Interviewer: What surface does this binder cover?

Designer: A mostly helical face of a bacterial adenylyltransferase SoFic-like C-terminal domain-containing protein, where aliphatic and aromatic side chains mix with a few charged ones. The binder is an 85-residue helical minibinder. Every structure, gain, loss and tie here is a computational estimate, not a measurement.

Interviewer: The target sequence is MSVRKVPGTAPGERCHRRNHLHAAPGRSANPPILYLSRYIIANKADYYRLLLAVTREGAWEPWLLYMLRAVEDTATWTTRKIGAIRRLASDTADYVRHRLPKIYSRELVDVIFEQPYCRITNLVDAKIAGRQAASRYLKALVSIGVLRGQAFGREKLFVHPKLMNLLTRDTKHSEPYREADHR

The starting binder is DLKEIAEKFDFGELSPEESAKVVKAMAALYNDPYAEKDFPDVSFELRQEFYEDLLEIYENKPNKTKEEIMEDLKNLQLKYLKKLQ

The predicted pose of the binder on its target:
């Protein structure tokens, strides 16, 4: 179903689509694809058992219902967390702009909020930087505490700990970056 | 070929070998972070499209029977098998 934003020119033609709003700006919020992966990680034994049952017994119904439950949990959970995630994204942007002004871009912050971990290829695919620069950017973000490097299998991931905590814990607020002795 | 398998899946008759190929393709679409490198490479945009379609099925759940939901989920898998090649 094509996006009929607000009905202005209704009659079957999509002149909106053609004339002014179809340019680059379609991506206002990063979707929680990563959150679905987290559900699989948290329920991994069931996930692989059901996949095996598909291959051995043709047991497609339990597999499909597992996936529907994953999206149900994701949708419910994301709605509750969306305000806290937006606040964290604003705080992270401010922190990176202050500490790493030469690296900062809105696009860089957007990519690290698409999921609570990222790879060098995520930055390359988003056209943030080439591989070598993307590696330097991610290491710089580690050096100021925004990301943490971690090995997953044969690959190195850069985990976003504050985002991971928001996505995996109850409605606890993010801790500020770098607490000062201000009290 | 995933297209040939998708035609059989639409009729619900897959061999164990064909089912294994579907499982591997769908694991790549679900972005299993422990998946080995033999999974197909799937773009962020394709995963996003998949998630949005799956969410739409969930949102329509109160208006459909269990059988209709299962058919929607099967059609979703078929749609994305075809998109993976």
């Amino acid at each position: 179903m094509s996006v009929r934003k607000v009905p202005g020119t209704a009659p079957g033609e999509r002149c909106h689509r053609r004339n002014h709003l179809h340019a680059a700006p379609g991506r206002s919020a990063n979707p929680p694809i990563l959150y679905l992966s987290r559900y699989i990680i948290a329920n991994k034994a069931d996930y692989y058992r059901l996949l095996l049952a598909v291959t051995r017994e043709g047991a497609w119904e339990p597999w499909l219902l597992y996936m529907l439950r994953a999206v149900e949990d994701t949708a419910t959970w994301t709605t509750r967390k969306i305000g806290a995630i937006r606040r964290l994204a604003s705080d992270t942007a401010d922190y990176v702009r202050h500490r790493l002004p030469k690296i900062y871009s809105r696009e860089l912050v957007d990519v690290i909020f698409e999921q609570p971990y990222c790879r060098i290829t995520n930055l390359v695919d988003a056209k943030i930087a080439g591989r070598q620069a993307a590696s330097r950017y991610l290491k710089a973000l580690v050096s100021i505490g925004v990301l943490r490097g971690q090995a997953f299998g044969r690959e190195k991931l850069f985990v976003h700990p504050k985002l991971m905590n928001l996505l995996t814990r109850d409605t606890k607020h993010s801790e500020p970056y770098r607490e000062a002795d201000h009290r | 070929d995933l297209k040939e398998i998708a035609e059989k899946f639409d009729f619900g008759e897959l061999s164990p070998e064909e089912s294994a190929k579907v499982v591997k393709a769908m694991a790549a679409l679900y972005n299993d972070p422990y998946a080995e490198k033999d999974f197909p490479d799937v773009s962020f945009e394709l995963r996003q499209e998949f998630y949005e379609d799956l969410l739409e099925i969930y949102e329509n759940k109160p208006n459909k029977t269990k059988e209709e939901i299962m058919e929607d989920l099967k059609n979703l898998q078929l749609k994305y098998l075809k998109k993976l090649q």

The first round is M70L. Binder Met70, in helix 5, rests against target Glu61, Leu64 and Leu65. Does the variant outperform the template, meaning the best design so far?

Designer: No, they are predicted to perform alike, so the template stays. Leu70 loses target Leu64, but the pose shifts and binder Lys61 pairs with target Glu72, perhaps compensating.

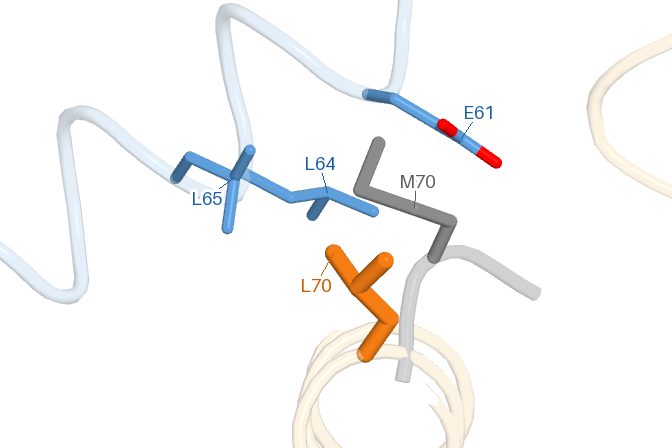
M70L beside target Glu61, Leu64 and Leu65, with the old side chain gray, the new one orange and target residues blue. In every panel, a dashed line is a polar contact in that particular model; the description keeps to bonds found in a majority of the models.

Interviewer: Binder Arg47, in helix 4, touches target Ile33. After R47L, does binding go down?

Designer: Yes, predicted binding goes down. The binder has no reliable placement, so contacts cannot tell us why.

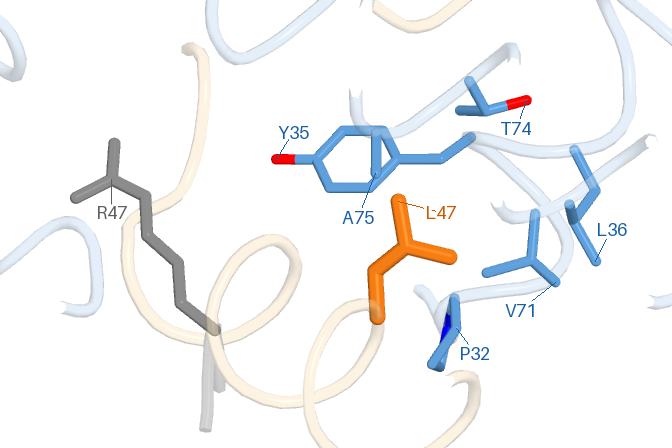
R47L, with the old binder overlaid on the new pose, near target Pro32, Leu36 and Val71.

Interviewer: Binder Gln77, in helix 5, contacts target Trp60 and Leu64 and hydrogen-bonds to Trp63. Will Q77M let it engage more strongly?

Designer: No, about as strongly in the model. Methionine keeps the packing without the hydrogen bond, suggesting that bond is dispensable.

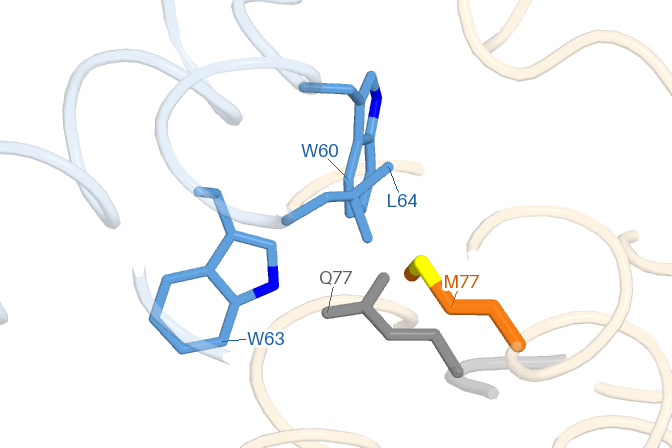
Q77M beside target Trp60, Trp63 and Leu64.

Interviewer: Asp1, at the binder's tip, has no stable target contact. Tell me whether D1Q gains or loses affinity.

Designer: Neither; predicted affinity is unchanged. Glutamine finds no lasting partner either.

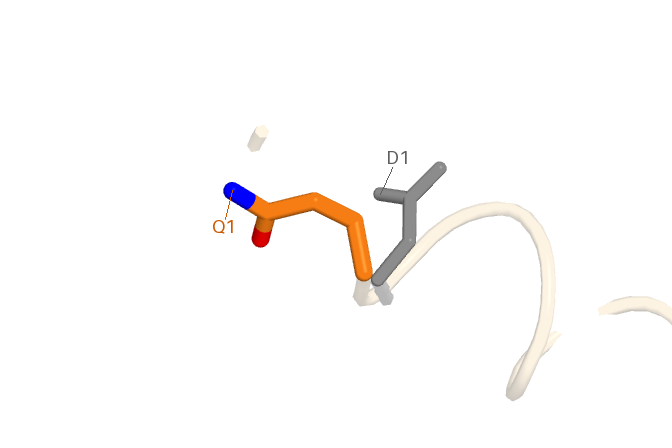
D1Q in overlay, with no target residue close enough to draw.

Interviewer: Binder Tyr34, in helix 3, lies against target Ile41 and Lys44. What does Y34D do to binding?

Designer: It strengthens predicted binding and becomes the template. Aspartate forms a salt bridge with target Lys44, hydrogen-bonds to Tyr48 and touches Phe152. A negative charge probably suits that lysine better than a ring does. The pose also shifts, bringing binder Pro16 onto target Thr55 and binder Ser19 onto target Trp60.

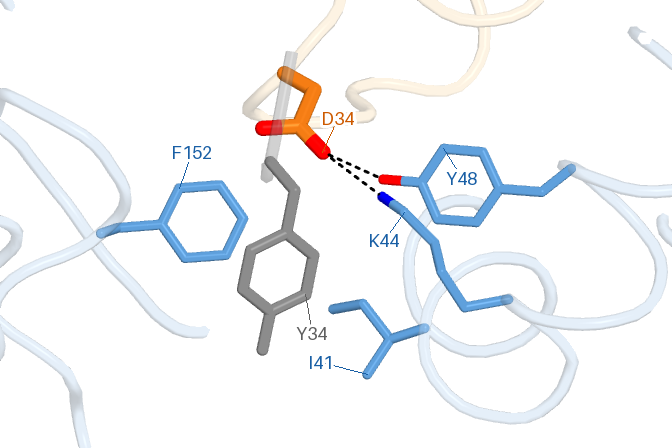
Y34D among target Ile41, Lys44, Tyr48 and Phe152.

Interviewer: Binder Leu55, in helix 4, leans on target Val71. Does L55P reduce binding?

Designer: Yes, sharply in the prediction, and no dependable pose emerges. Proline lacks the backbone hydrogen a helix needs, so it may distort the helix as well as remove leucine's contact.

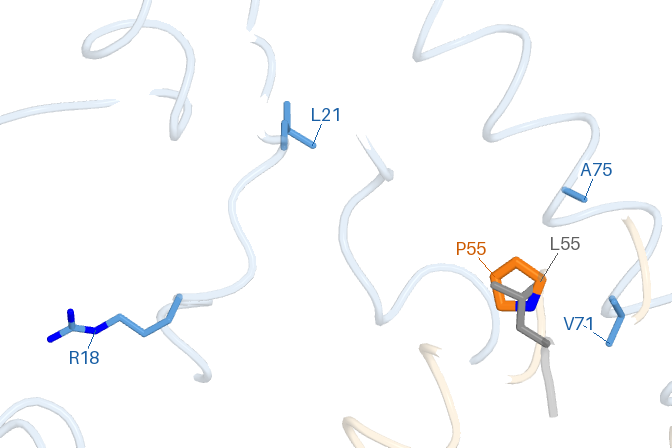
L55P near target Val71 and Ala75.

Interviewer: L55V+I57M changes that same leucine and binder Ile57, which grazes target Leu68 from the same helix. Does this variant outperform the template?

Designer: No, it is predicted to underperform by a wide margin. Val55 hardly reaches target Val71, Met57 still only grazes Leu68, and the shifted binder loses helix 2 contacts. Valine's shorter reach and poorer fit in helices may matter, but the two replacements cannot be separated.

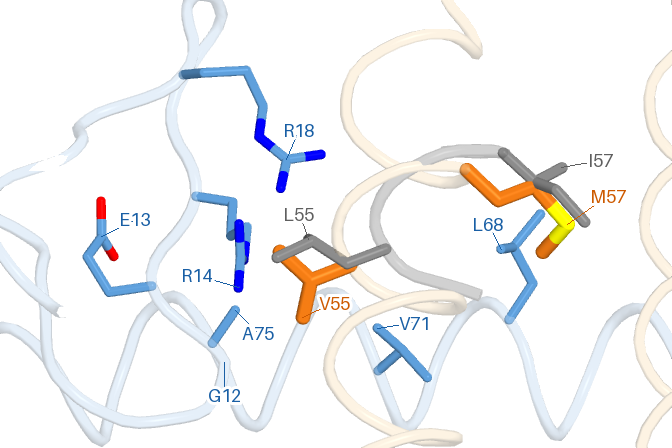
L55V+I57M near target Leu68, Val71 and Ala75.

Interviewer: L55G removes the binder's side chain facing target Val71 altogether. Does binding go down?

Designer: Yes, computed binding drops steeply, with no trustworthy pose. Proline, valine and glycine all lack leucine's reach and its liking for helices, so either property could matter.

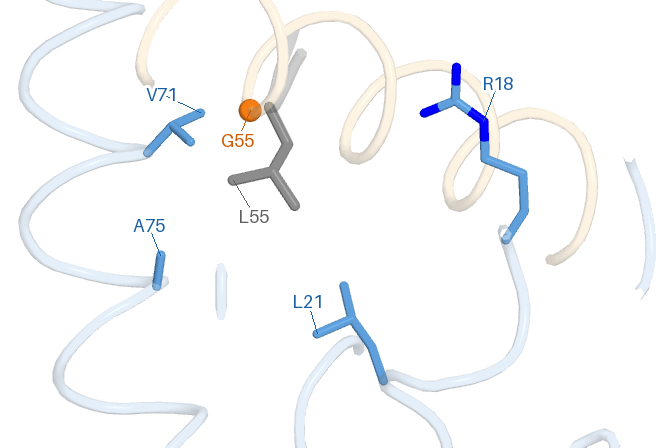
L55G near target Val71 and Ala75.

Interviewer: Binder Glu52, in helix 4, forms a salt bridge with target Arg14. Will E52Y make the binder engage more strongly?

Designer: No, about as strongly, by prediction. Tyrosine merely brushes target Ala23, so the lost bridge apparently contributes little.

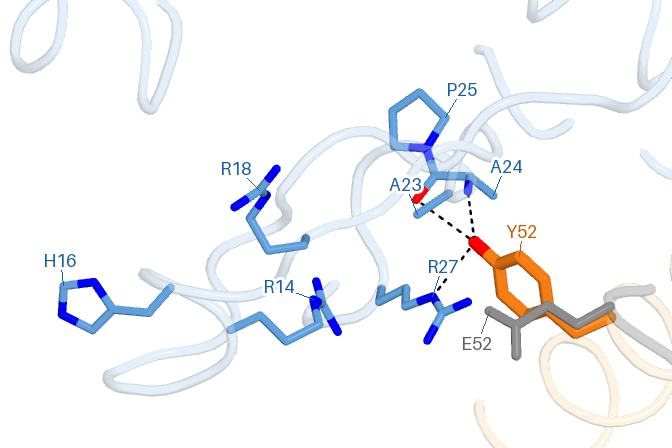
E52Y near target Arg14, Ala23 and Pro25.

Interviewer: Binder Phe50, also in helix 4, meets target Met67. Does F50L gain or lose affinity?

Designer: It loses a great deal of predicted affinity, and its placement is uncertain. The ring may support the binder's own fold as well as that contact.

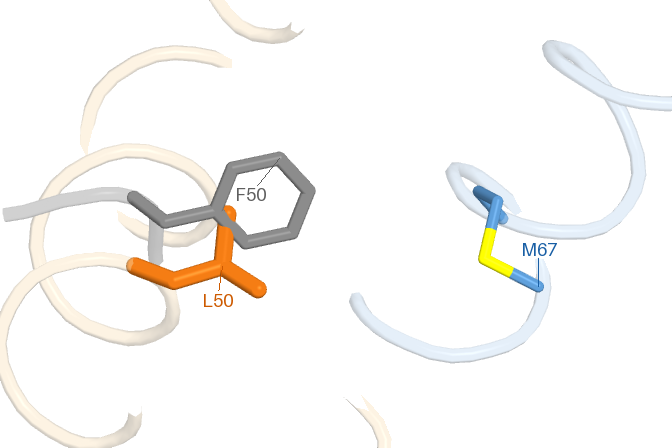
F50L beside target Met67.

Interviewer: Binder Val23, in helix 2, nestles among target Tyr47, Leu51, Val54, Trp60 and Trp63. What does V23Y do?

Designer: It greatly weakens modelled binding, leaving no convincing pose. Tyrosine is probably too large for this hydrophobic pocket.

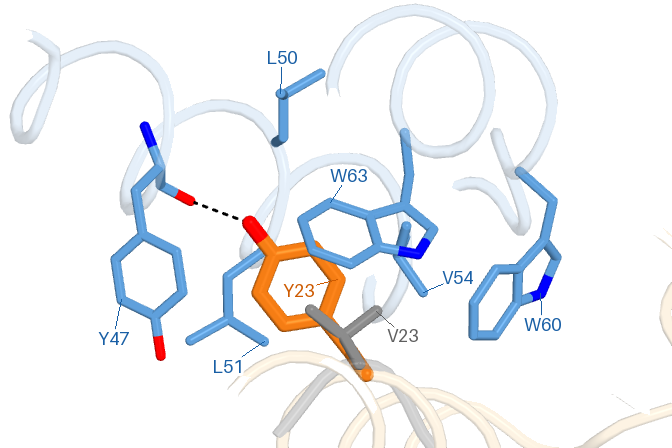
V23Y among target Tyr47, Leu51, Val54, Trp60 and Trp63.

Interviewer: Binder Tyr30, in helix 2, touches target Leu36, Ile40, Met67 and Ala70, and hydrogen-bonds to the backbones of Ser37 and Met67. Does Y30M reduce binding?

Designer: No, it increases predicted binding, and joins Y34D in the template. Methionine gives up target Ala70 and the hydrogen bond to Met67 but keeps the rest, while binder Pro33 regains contact with target Ile41. A flexible nonpolar chain may fit this patch more comfortably than a rigid ring.

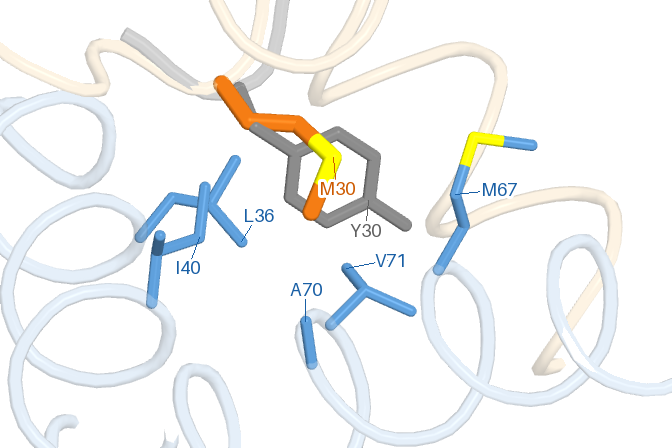
Y30M among target Leu36, Ile40, Met67 and Ala70.

Interviewer: The next round is N31G+E59N. Binder Asn31, in a loop, contacts target Ile33 and Ser37; binder Glu59, in helix 4, has no regular target partner. Does the pair outperform the template?

Designer: Yes, it is predicted to, and both replacements carry forward. Gly31 only skims target Ser37 and Ile40, and Asn59 stays unengaged. Elsewhere, binder Lys24 reaches target Leu51 and binder Met30 reaches target Tyr66. Glycine might let the loop relax, but neither replacement can take the credit alone.

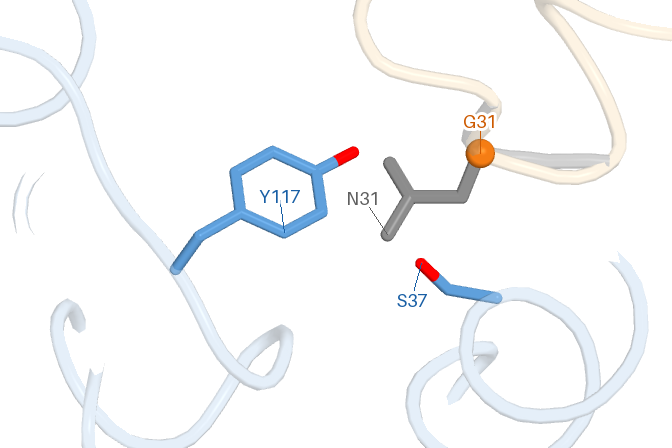
N31G in overlay, near target Ser37 and Tyr117.

Interviewer: Binder Tyr58, in helix 4, covers target Val71 and Glu72. After Y58A, does binding fall?

Designer: No, it stays level in the model. Alanine keeps only Glu72, and a new salt bridge from binder Lys61 to that target glutamate may offset the missing ring.

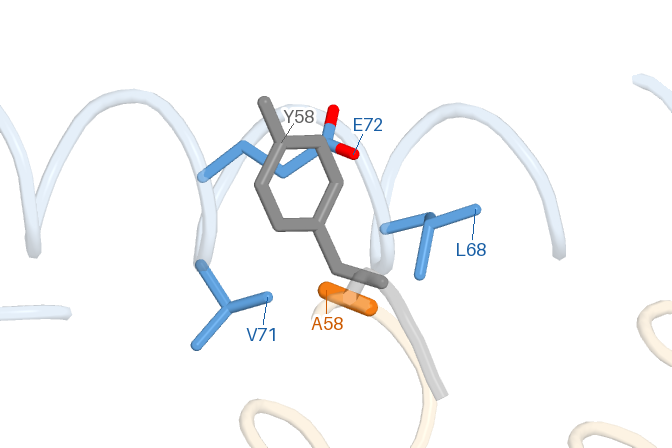
Y58A beside target Leu68, Val71 and Glu72.

Interviewer: Binder Glu36, in helix 3, makes no lasting target contact, and binder Glu52 now just brushes target Asn30. Will E36D+E52P engage the target more strongly?

Designer: No, the expected strength is about the same. Neither new residue holds a target contact. Proline seems tolerated here, unlike at binder position 55, perhaps because this site is peripheral to the interface.

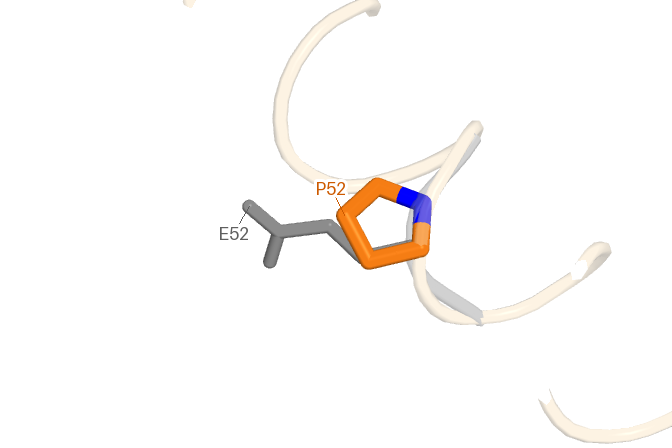
E52P in overlay, with no target residue close enough to draw.

Interviewer: Binder Ala35, in helix 3, also lacks a steady target contact. Tell me whether A35H gains or loses affinity.

Designer: Neither; computed affinity is unchanged. Histidine hydrogen-bonds to target Tyr47, but contacts elsewhere come and go, possibly cancelling any benefit.

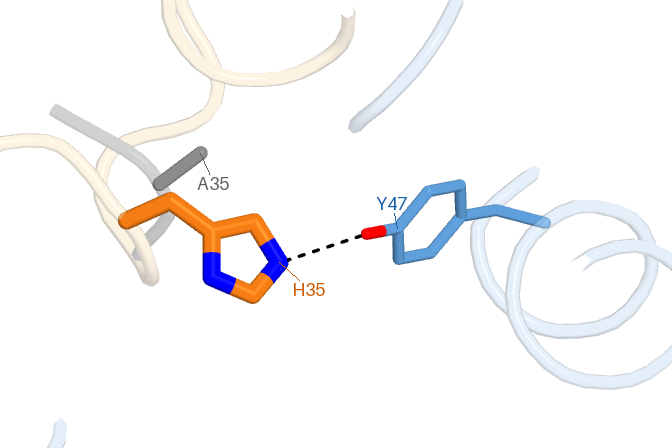
A35H beside target Tyr47.

Interviewer: Binder Met70 still sits against target Glu61, Leu64 and Leu65. What does M70F do?

Designer: Nothing notable; predicted binding holds steady. Phenylalanine meets the same residues. Together with the leucine result, this suggests the site accepts various sizeable hydrophobic side chains.

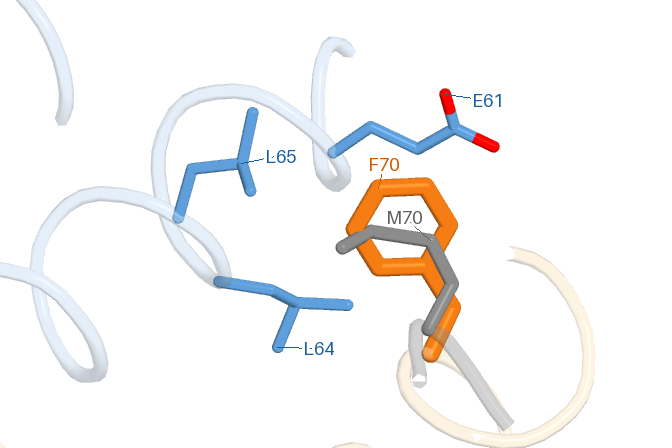
M70F beside target Glu61, Leu64 and Leu65.

Interviewer: Binder Ser19, in helix 2, touches target Trp60, and binder Leu73, in helix 5, touches target Leu64 and Leu68. Does S19L+L73Y reduce binding?

Designer: Yes, the predicted reduction is large. Leu19 stays on target Trp60, while Tyr73 keeps target Leu64, leaves Leu68, reaches Met67 and hydrogen-bonds to Trp63. Binder Met26 loses target Met67, which hints at crowding, though either replacement could be responsible.

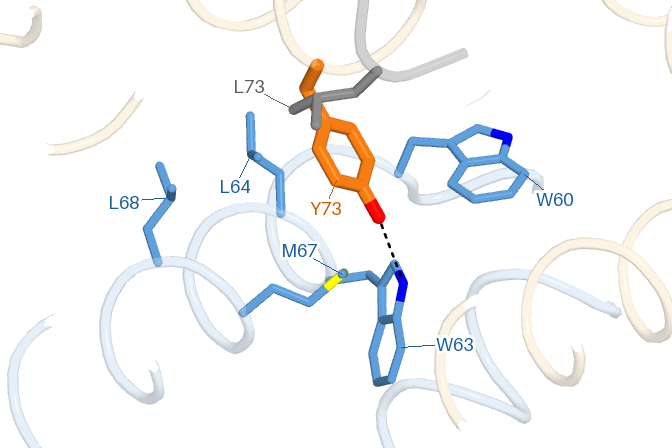
L73Y among target Trp63, Leu64, Met67 and Leu68.

Interviewer: Which design ranks best overall?

Designer: The one carrying Y30M+N31G+Y34D+E59N, predicted to bind far better than the start, with a confidently modelled interface. Its sequence is DLKEIAEKFDFGELSPEESAKVVKAMAALMGDPDAEKDFPDVSFELRQEFYEDLLEIYNNKPNKTKEEIMEDLKNLQLKYLKKLQ

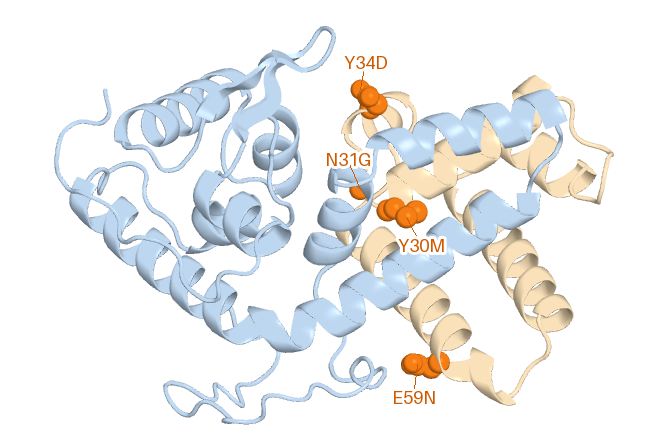
The final complex, with the target pale blue, the binder pale orange and side chains that differ from the start as orange spheres.

Interviewer: So what does this target want from a binder?

Designer: The predictions favor closely fitted hydrophobic side chains. On the binder, that means a compact valine at 23 for the pocket by target Trp60 and Trp63, a flexible methionine at 30 against target Leu36, Ile40 and Met67, and leucine at 55 on target Val71. They also favor aspartate at binder position 34, facing target Lys44 and Tyr48, and keeping binder Arg47 and Phe50. Binder Gly31 and Asn59 are supported only as a pair.

Binder positions 52, 58, 70 and 77 look tolerant of the replacements tried. The predictions argue against a bulky ring at 23, short or helix-disrupting residues at 55, leucine at 47 or 50, and enlarging 19 and 73 together.